Side-chain changes in a nanobody against a Roadblock/LC7 protein

The target is a Roadblock/LC7 domain-containing protein from Cyanobacteriota.

Target sequence: MTINTAKLESILQNFVTGTSEVQGAALVSPDGLPLASSLPSEMDEERVSAMSAAMLSLGERIGSELSRGFLDRIYVEGEQGYGILTNCGEYAVLLVLASKAAKQGVLLLEIKRVIPELKSALDPIRKISGAYDESSQVDE

Starting nanobody, numbered sequentially rather than by an antibody scheme: QLQLVESGGGLVQAGGSMRLSCAASRNIAHMLTGWHRQAPGKQRELVAKIFRRSIDYADSVKGRFTISRDNTKNTVYLQMNSLKVEDTAVYYCAAMDVWRLELYWGQGTQVTVSS

This is the structural model for those sequences.
Amino acid sequence: MTINTAKLESILQNFVTGTSEVQGAALVSPDGLPLASSLPSEMDEERVSAMSAAMLSLGERIGSELSRGFLDRIYVEGEQGYGILTNCGEYAVLLVLASKAAKQGVLLLEIKRVIPELKSALDPIRKISGAYDESSQVDE
Amino acid sequence: QLQLVESGGGLVQAGGSMRLSCAASRNIAHMLTGWHRQAPGKQRELVAKIFRRSIDYADSVKGRFTISRDNTKNTVYLQMNSLKVEDTAVYYCAAMDVWRLELYWGQGTQVTVSS
Repeated sequence: MTINTAKLESILQNFVTGTSEVQGAALVSPDGLPLASSLPSEMDEERVSAMSAAMLSLGERIGSELSRGFLDRIYVEGEQGYGILTNCGEYAVLLVLASKAAKQGVLLLEIKRVIPELKSALDPIRKISGAYDESSQVDE
Repeated sequence: QLQLVESGGGLVQAGGSMRLSCAASRNIAHMLTGWHRQAPGKQRELVAKIFRRSIDYADSVKGRFTISRDNTKNTVYLQMNSLKVEDTAVYYCAAMDVWRLELYWGQGTQVTVSS
């Protein structure tokens, strides 16, 4: 059983095309499994996903070991634009790539608006978590 | 393939405390992990689970049991306090890769609570 990738990709496509200065987005599991993406064709989804998981791992370690708390977001600012990694509930992280022209406040508000849609589309994983609970009732 | 090995079970008097450990053969940091138990003649039931920041307990153990995980040791713990005779069961460690739907079980460890 797998996640509804088509719904997730539709949400990401609408986010990328409908949000000024956003150049791409990827939804990634905490261990680097690509869940959905809307990325420029020259970008490798699997490499983007692996890098996102590595960023999350280091960020969580900083949060716990340096007493910064639970990770909310990692912000990478480069000469050509921004990469913003945001927690998307317990099951995923969202990477957003934006141009240098992006206004940070607007971008972060738009990211906050799309997160609930992505979390809702990830609800089948929450049902699978319930299957963990119910697996204890199988062998009679 | 993942191997889970429970330890720490045994005999304890009611009101006492016990700590169970579950050692995993590889990294479980991103897995849903936890404890189930099966009393004689009963169905196996969830006791506690931990997934990243989220922790859930069965109502019957809330306030008495604490689940934790040490990712550097690939180990999940269950601290059991204020033990009752009804806590007597075989306790199983279980881990699930929720994206790949892979579920792994330990062999179980007996906990016996005497009155």

All structures and binding effects described here are computed, not measured.

The first mutant changes aspartate 97 to histidine and leucine 101 to arginine in the binder's CDR3. The starting design has no reliable pose from which to read contacts. With these mutations, the binder's hold is predicted to tighten. His97 hydrogen-bonds to target Asp31, while Arg101 bonds to the backbone of target Met1 and touches Ile128. Removing a negative charge near Asp31 may help, though neither mutation is tested alone. This becomes the parent sequence, on which further mutants are built.

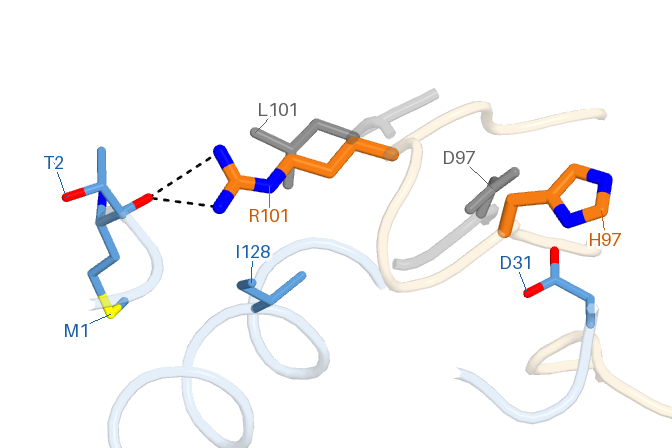
Aspartate 97 to histidine and leucine 101 to arginine, with old side chains gray, new ones orange, and target Met1, Asp31 and Ile128 blue. These views use one predicted model apiece and draw its polar contacts as dashes; the text goes by what most predictions agree on, which may be fewer bonds.

The next mutant changes arginine 52 to methionine in CDR2 and valine 98 to tyrosine in CDR3. Arg52 forms a salt bridge with target Glu60 and hydrogen bonds with Asn87 and the Glu90 backbone; Val98 rests against target Tyr91. The computed result is a large loss in affinity. No dependable pose emerges, plausibly because methionine cannot replace those polar links, although the bulkier tyrosine may contribute.

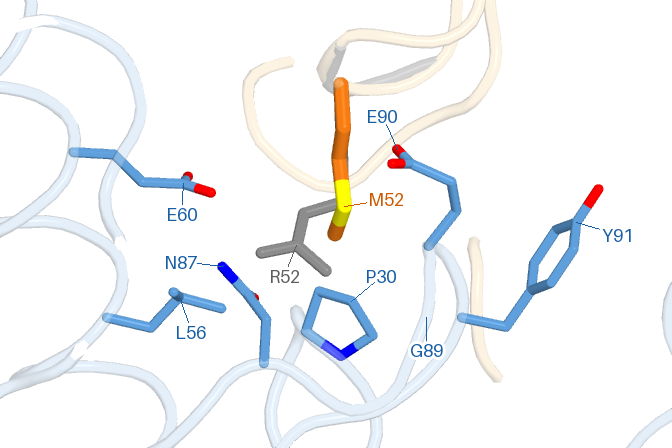
Arginine 52 to methionine, overlaid on the parent pose near target Glu60, Asn87 and Glu90.

Threonine 33 to methionine in CDR1 comes with tryptophan 99 to valine in CDR3. Thr33 grazes target Tyr132, while Trp99 lies among target Ile3, Leu33, Leu35, Tyr91, Leu122 and Ile125 and bonds to the Tyr91 backbone. The pair yields a binder expected to grip far less firmly. It cannot be placed reliably, and valine is probably too small for this hydrophobic pocket.

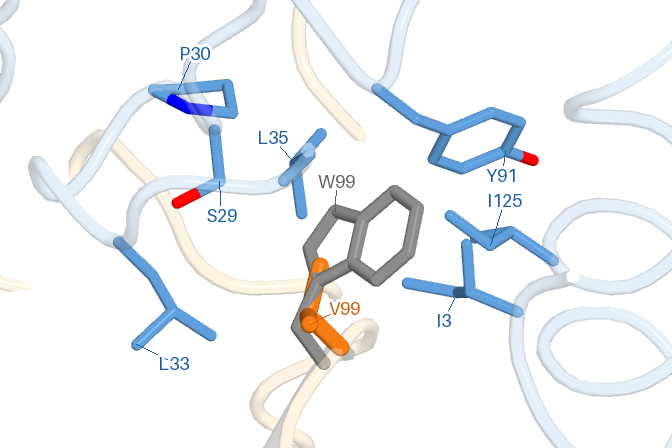
Tryptophan 99 to valine among target Ile3, Leu33, Leu35 and Tyr91.

Now take arginine 53 to tryptophan in CDR2, with arginine 101 to glutamate. Arg53 contacts target Phe70 and Glu90, and Arg101 contacts target Met1 and Ile128. In the predictions, this mutant far outperforms the parent sequence. Trp53 covers target Phe70, Asn87, Gly89 and Glu90, Glu101 touches target Met1, and binder His30 and Ser54 gain hydrogen bonds to target Glu60 and Glu90, respectively. The broad ring may suit the surface beside Phe70, but the mutations share the credit. Both are carried forward.

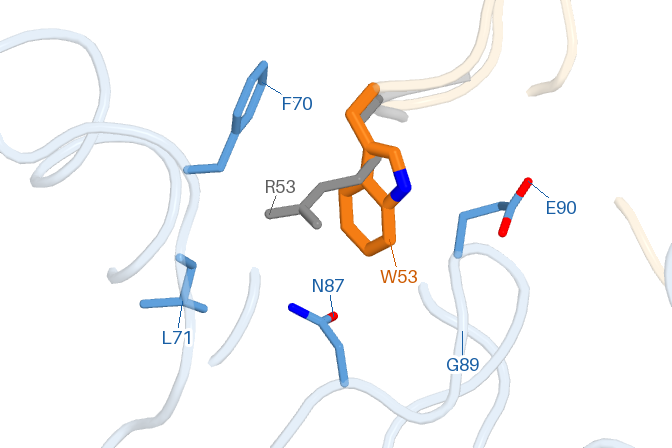
Arginine 53 to tryptophan beside target Phe70, Asn87, Gly89 and Glu90.

In CDR1, leucine 32 to glutamate is paired with threonine 33 to tryptophan. Leu32 leans on target Tyr132, which Thr33 only brushes. Carrying these, the nanobody is probably a weaker binder than its parent, as modelled. Glu32 hydrogen-bonds to target Tyr91, but Trp33 finds no lasting partner. The pose shifts and binder His30 loses target Pro30 and Leu56, suggesting that the loop accommodates the pair poorly.

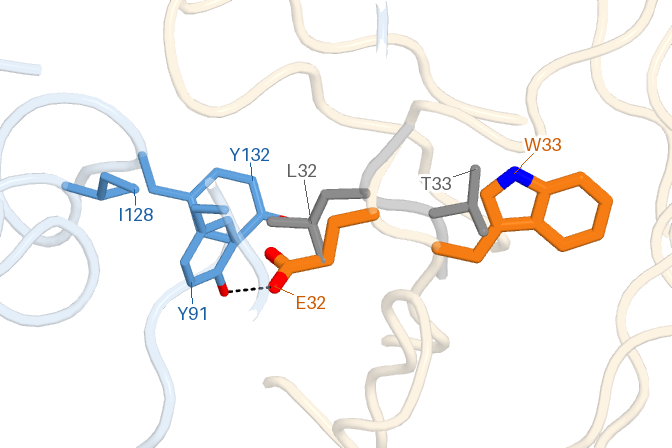
Leucine 32 to glutamate and threonine 33 to tryptophan near target Tyr91 and Tyr132.

Another mutant combines tryptophan 99 to isoleucine with arginine 100 to valine. Trp99 fills the hydrophobic pocket, and Arg100 makes a salt bridge with target Asp31 and touches Leu33. With both changes, the predicted hold loosens sharply. No convincing pose remains. Hydrophobic character alone may be insufficient at position 99, though the lost charge could also matter.

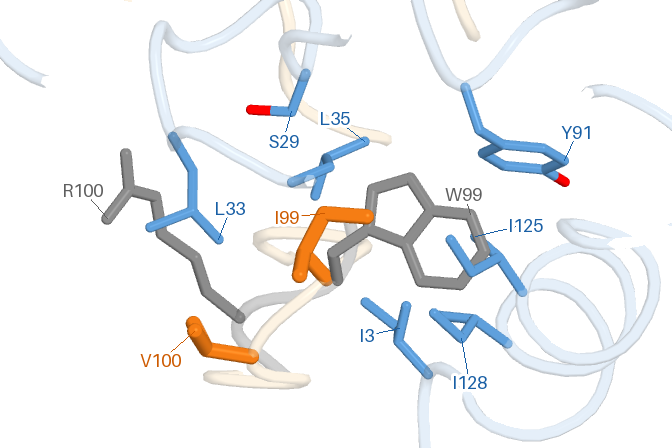
Tryptophan 99 to isoleucine and arginine 100 to valine near target Leu33, Leu35 and Tyr91.

Next come tryptophan 53 to arginine and tryptophan 99 to phenylalanine, replacing the rings at target Phe70 and in the pocket. The calculation gives a large drop in affinity. Arg53 lacks the contacts with target Asn87 and Gly89. Phe99 still occupies the pocket but loses the bond to the target's Tyr91 backbone, presumably because its ring has no NH to donate. Either loss could be responsible.

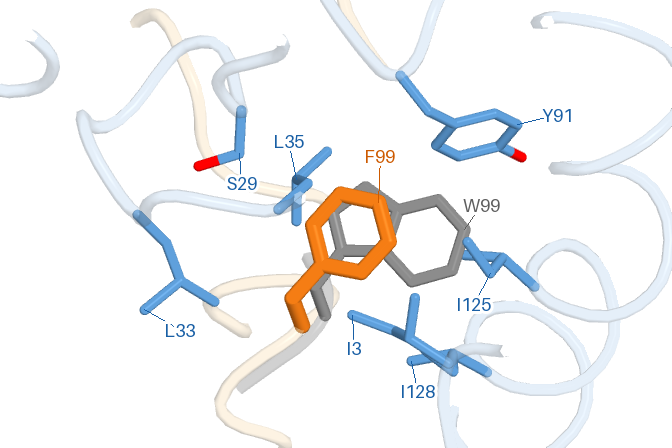
Tryptophan 99 to phenylalanine among target Ile3, Leu35, Tyr91 and Ile125.

Histidine 97 to tyrosine is then tried with tryptophan 99 to methionine. The old residues hydrogen-bond to target Asp31 and the Tyr91 backbone, respectively. The resulting binder is modelled to grip much less firmly. Tyr97 merely touches Asp31, and Met99 no longer reaches target Leu35, Tyr91 or Leu122. The missing bonds and incomplete filling of the pocket are likely causes.

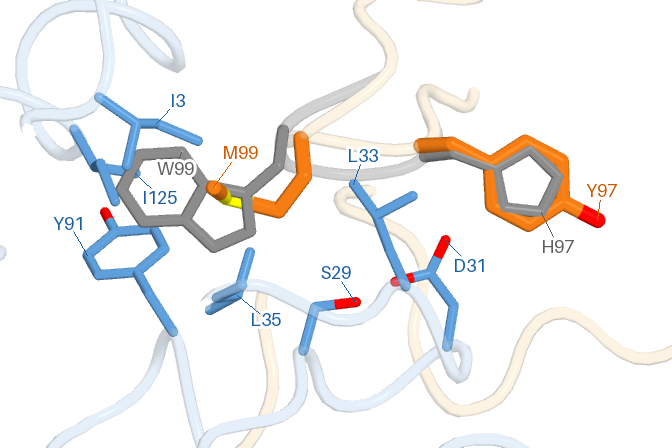
Histidine 97 to tyrosine and tryptophan 99 to methionine near target Asp31, Leu33 and Tyr91.

In CDR2, lysine 49 to methionine accompanies phenylalanine 51 to lysine. Lys49 lies against target Tyr132, bonds to Ser129 and forms a salt bridge with Asp133; Phe51 contacts target Glu90 and Tyr91. This mutant is predicted to underperform the parent sequence. Both new residues keep the packing, but Met49 drops the polar links, and binder His30 loses contacts too. The uncompensated charge on Asp133 may be part of the cost.

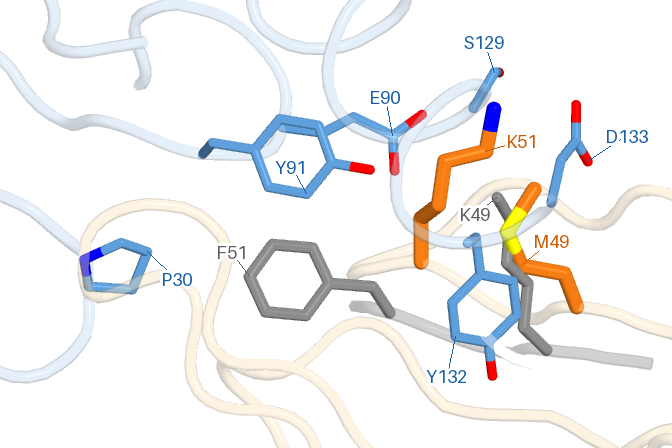
Lysine 49 to methionine and phenylalanine 51 to lysine near target Glu90, Tyr91, Tyr132 and Asp133.

Lysine 49 to leucine is next combined with serine 54 to tyrosine. Lys49 pairs with target Asp133, and Ser54 hydrogen-bonds to target Glu90. So altered, the nanobody is expected to be a far weaker binder. Leu49 makes no persistent contact, Tyr54 touches Glu90 without bonding, and binder His30 loses its bond to target Glu60. These acidic sites seem to need well-placed polar partners.

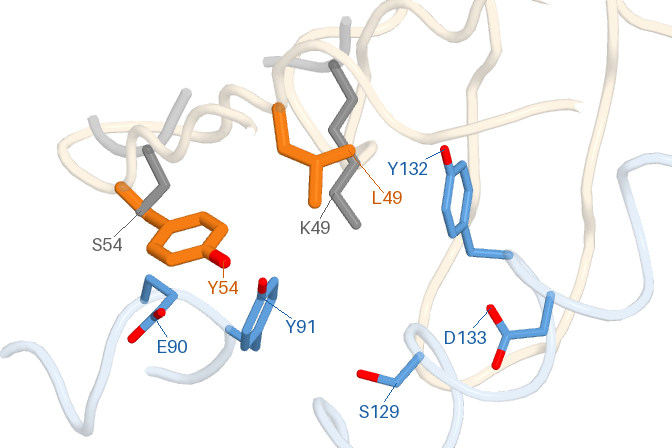
Lysine 49 to leucine and serine 54 to tyrosine near target Glu90, Tyr132 and Asp133.

Consider arginine 52 to tyrosine with tryptophan 53 to serine. Arg52 bridges to target Glu60, while Trp53 covers the patch around target Phe70. With this pair present, the computed hold slackens greatly. The binder has no trustworthy pose, perhaps because CDR2 gives up a charge pair and a broad packing surface at once.

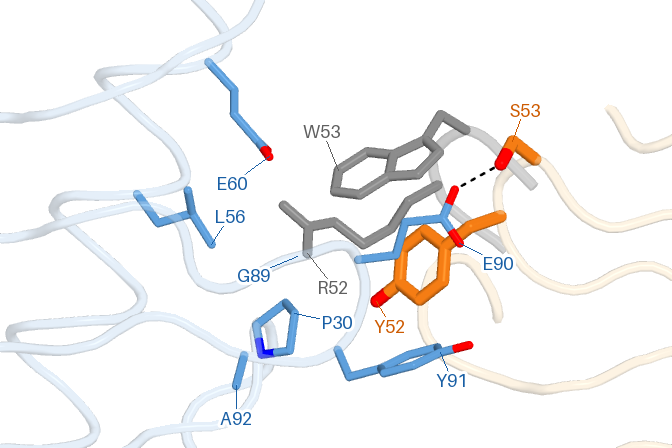
Arginine 52 to tyrosine and tryptophan 53 to serine near target Pro30, Glu60 and Glu90.

The following mutant changes histidine 30 to tyrosine in CDR1 and phenylalanine 51 to isoleucine. His30 touches target Pro30, Leu56 and Ser57, bonding to Glu60 and the Pro30 backbone; Phe51 sits against target Glu90 and Tyr91. The prediction is a gain in affinity. Tyr30 keeps the Glu60 bond and reaches target Asp31, giving up Ser57 and the backbone bond, while Ile51 retains both partners. The fit may be closer, but the contacts do not single out a cause. Both mutations join the parent sequence.

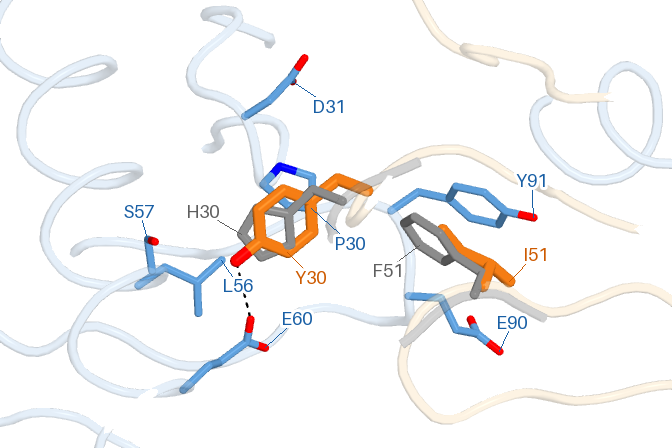
Histidine 30 to tyrosine and phenylalanine 51 to isoleucine near target Pro30, Glu60, Glu90 and Tyr91.

Threonine 33 to leucine now accompanies valine 98 to tyrosine. Thr33 skims target Tyr132, and Val98 nestles against target Tyr91, Ile125 and Ile128. Together they give a binder predicted to grip less firmly. Leu33 stays peripheral, while Tyr98 trades target Ile125 for Ser129, suggesting that a large ring fits this spot less well.

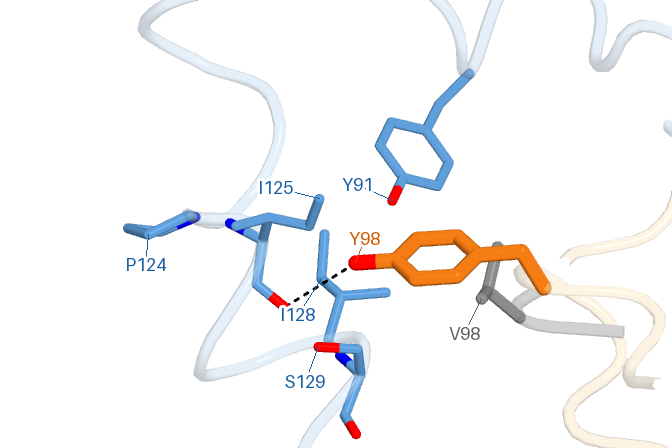
Valine 98 to tyrosine beside target Tyr91, Ile125, Ile128 and Ser129.

Within CDR3, alanine 95 to tryptophan is paired with valine 98 to tryptophan. Ala95 scarcely meets target Tyr132, and Val98 lies between target Tyr91 and the helix bearing Ile125. This mutant falls far behind the parent sequence in predicted binding. Trp95 adds no contact, whereas Trp98 adds target Arg126 and Ser129. The contacts do not explain the loss, though crowding is possible.

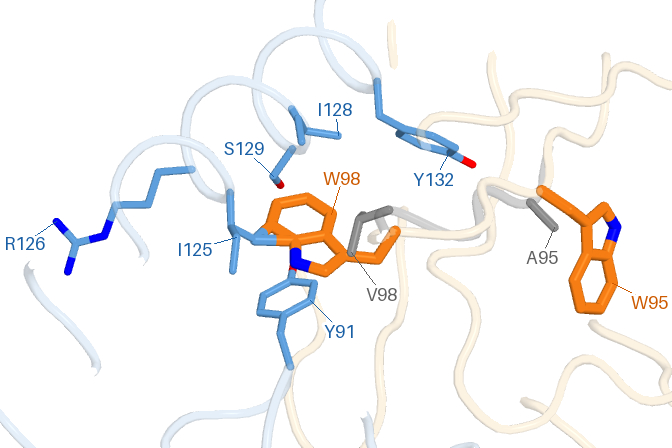
Alanine 95 to tryptophan and valine 98 to tryptophan near target Tyr91, Arg126 and Tyr132.

Lysine 49 to valine comes with tryptophan 53 to histidine. Lys49 holds the salt bridge to target Asp133, and Trp53 spans target Phe70, Asn87, Gly89 and Glu90. Bearing both, the nanobody is modelled as a much weaker binder. Val49 keeps only target Tyr132, and His53 loses Asn87 and Gly89. The missing charge and smaller ring may both count.

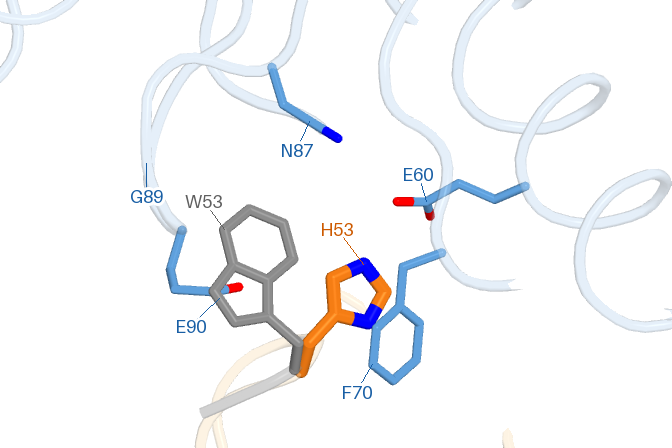
Tryptophan 53 to histidine beside target Phe70, Asn87 and Glu90.

Threonine 33 to methionine is combined with glutamate 101 to isoleucine. Thr33 lies at the edge of target Tyr132, and Glu101 now hydrogen-bonds to the backbone of target Met1. Given these mutations, the hold is expected to loosen. Met33 remains marginal, Ile101 touches Met1 without bonding, and binder Trp105 loses target Ser135. The target's amino terminus may prefer a polar neighbor.

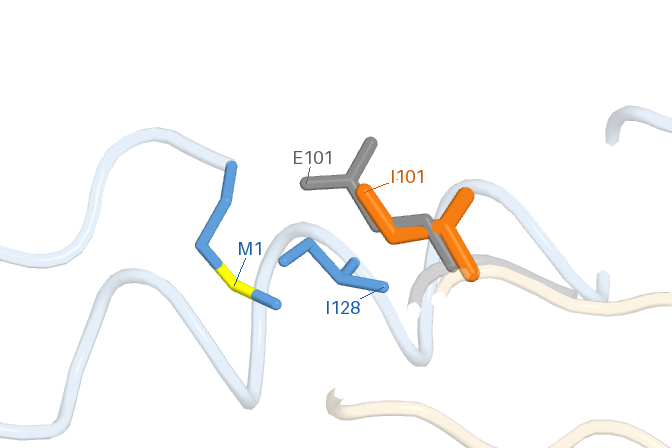
Glutamate 101 to isoleucine near target Met1 and Ile128.

Alanine 95 to serine is tried with tryptophan 99 to serine. Ala95 has only glancing contact with target Tyr132, while Trp99 occupies the pocket. Computed affinity falls steeply. Ser95 remains peripheral, and Ser99 bonds to target Asp31 and touches Leu33, probably a poor exchange for filling the pocket.

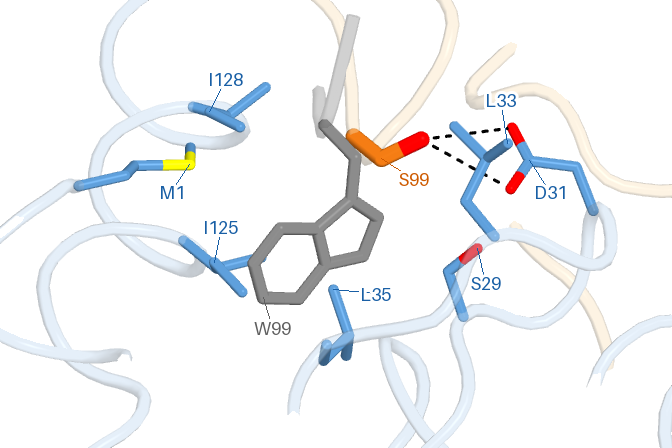
Tryptophan 99 to serine near target Asp31, Leu33, Leu35 and Ile125.

The best design overall, predicted to bind far better than the start, carries histidine 30 to tyrosine, phenylalanine 51 to isoleucine, arginine 53 to tryptophan, aspartate 97 to histidine and leucine 101 to glutamate.

Final sequence: QLQLVESGGGLVQAGGSMRLSCAASRNIAYMLTGWHRQAPGKQRELVAKIIRWSIDYADSVKGRFTISRDNTKNTVYLQMNSLKVEDTAVYYCAAMHVWREELYWGQGTQVTVSS

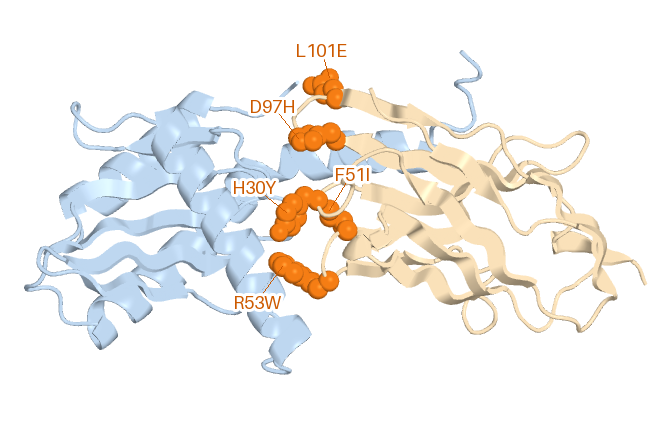
The final complex, with the target pale blue, the binder pale orange and side chains that differ from the start as orange spheres.

Because the mutations come in pairs, preferences at single positions are inferences. Most consistently, the predictions favor tryptophan at binder position 99, filling the hydrophobic pocket and bonding to the target's Tyr91 backbone. They also favor tryptophan at 53 against target Phe70, a compact valine at 98, and tyrosine at 30 together with isoleucine at 51.

Around this packing, they favor charged or hydrogen-bonding partners for the target's acidic residues: binder Lys49 for Asp133, binder Arg52 for Glu60, binder Ser54 for Glu90 and binder His97 for Asp31. A polar residue at binder position 101 appears to suit target Met1. The changes to avoid, by these predictions, are shrinking either tryptophan, removing the positive charges at 49 and 52, and adding bulk at 33, 95 or 98.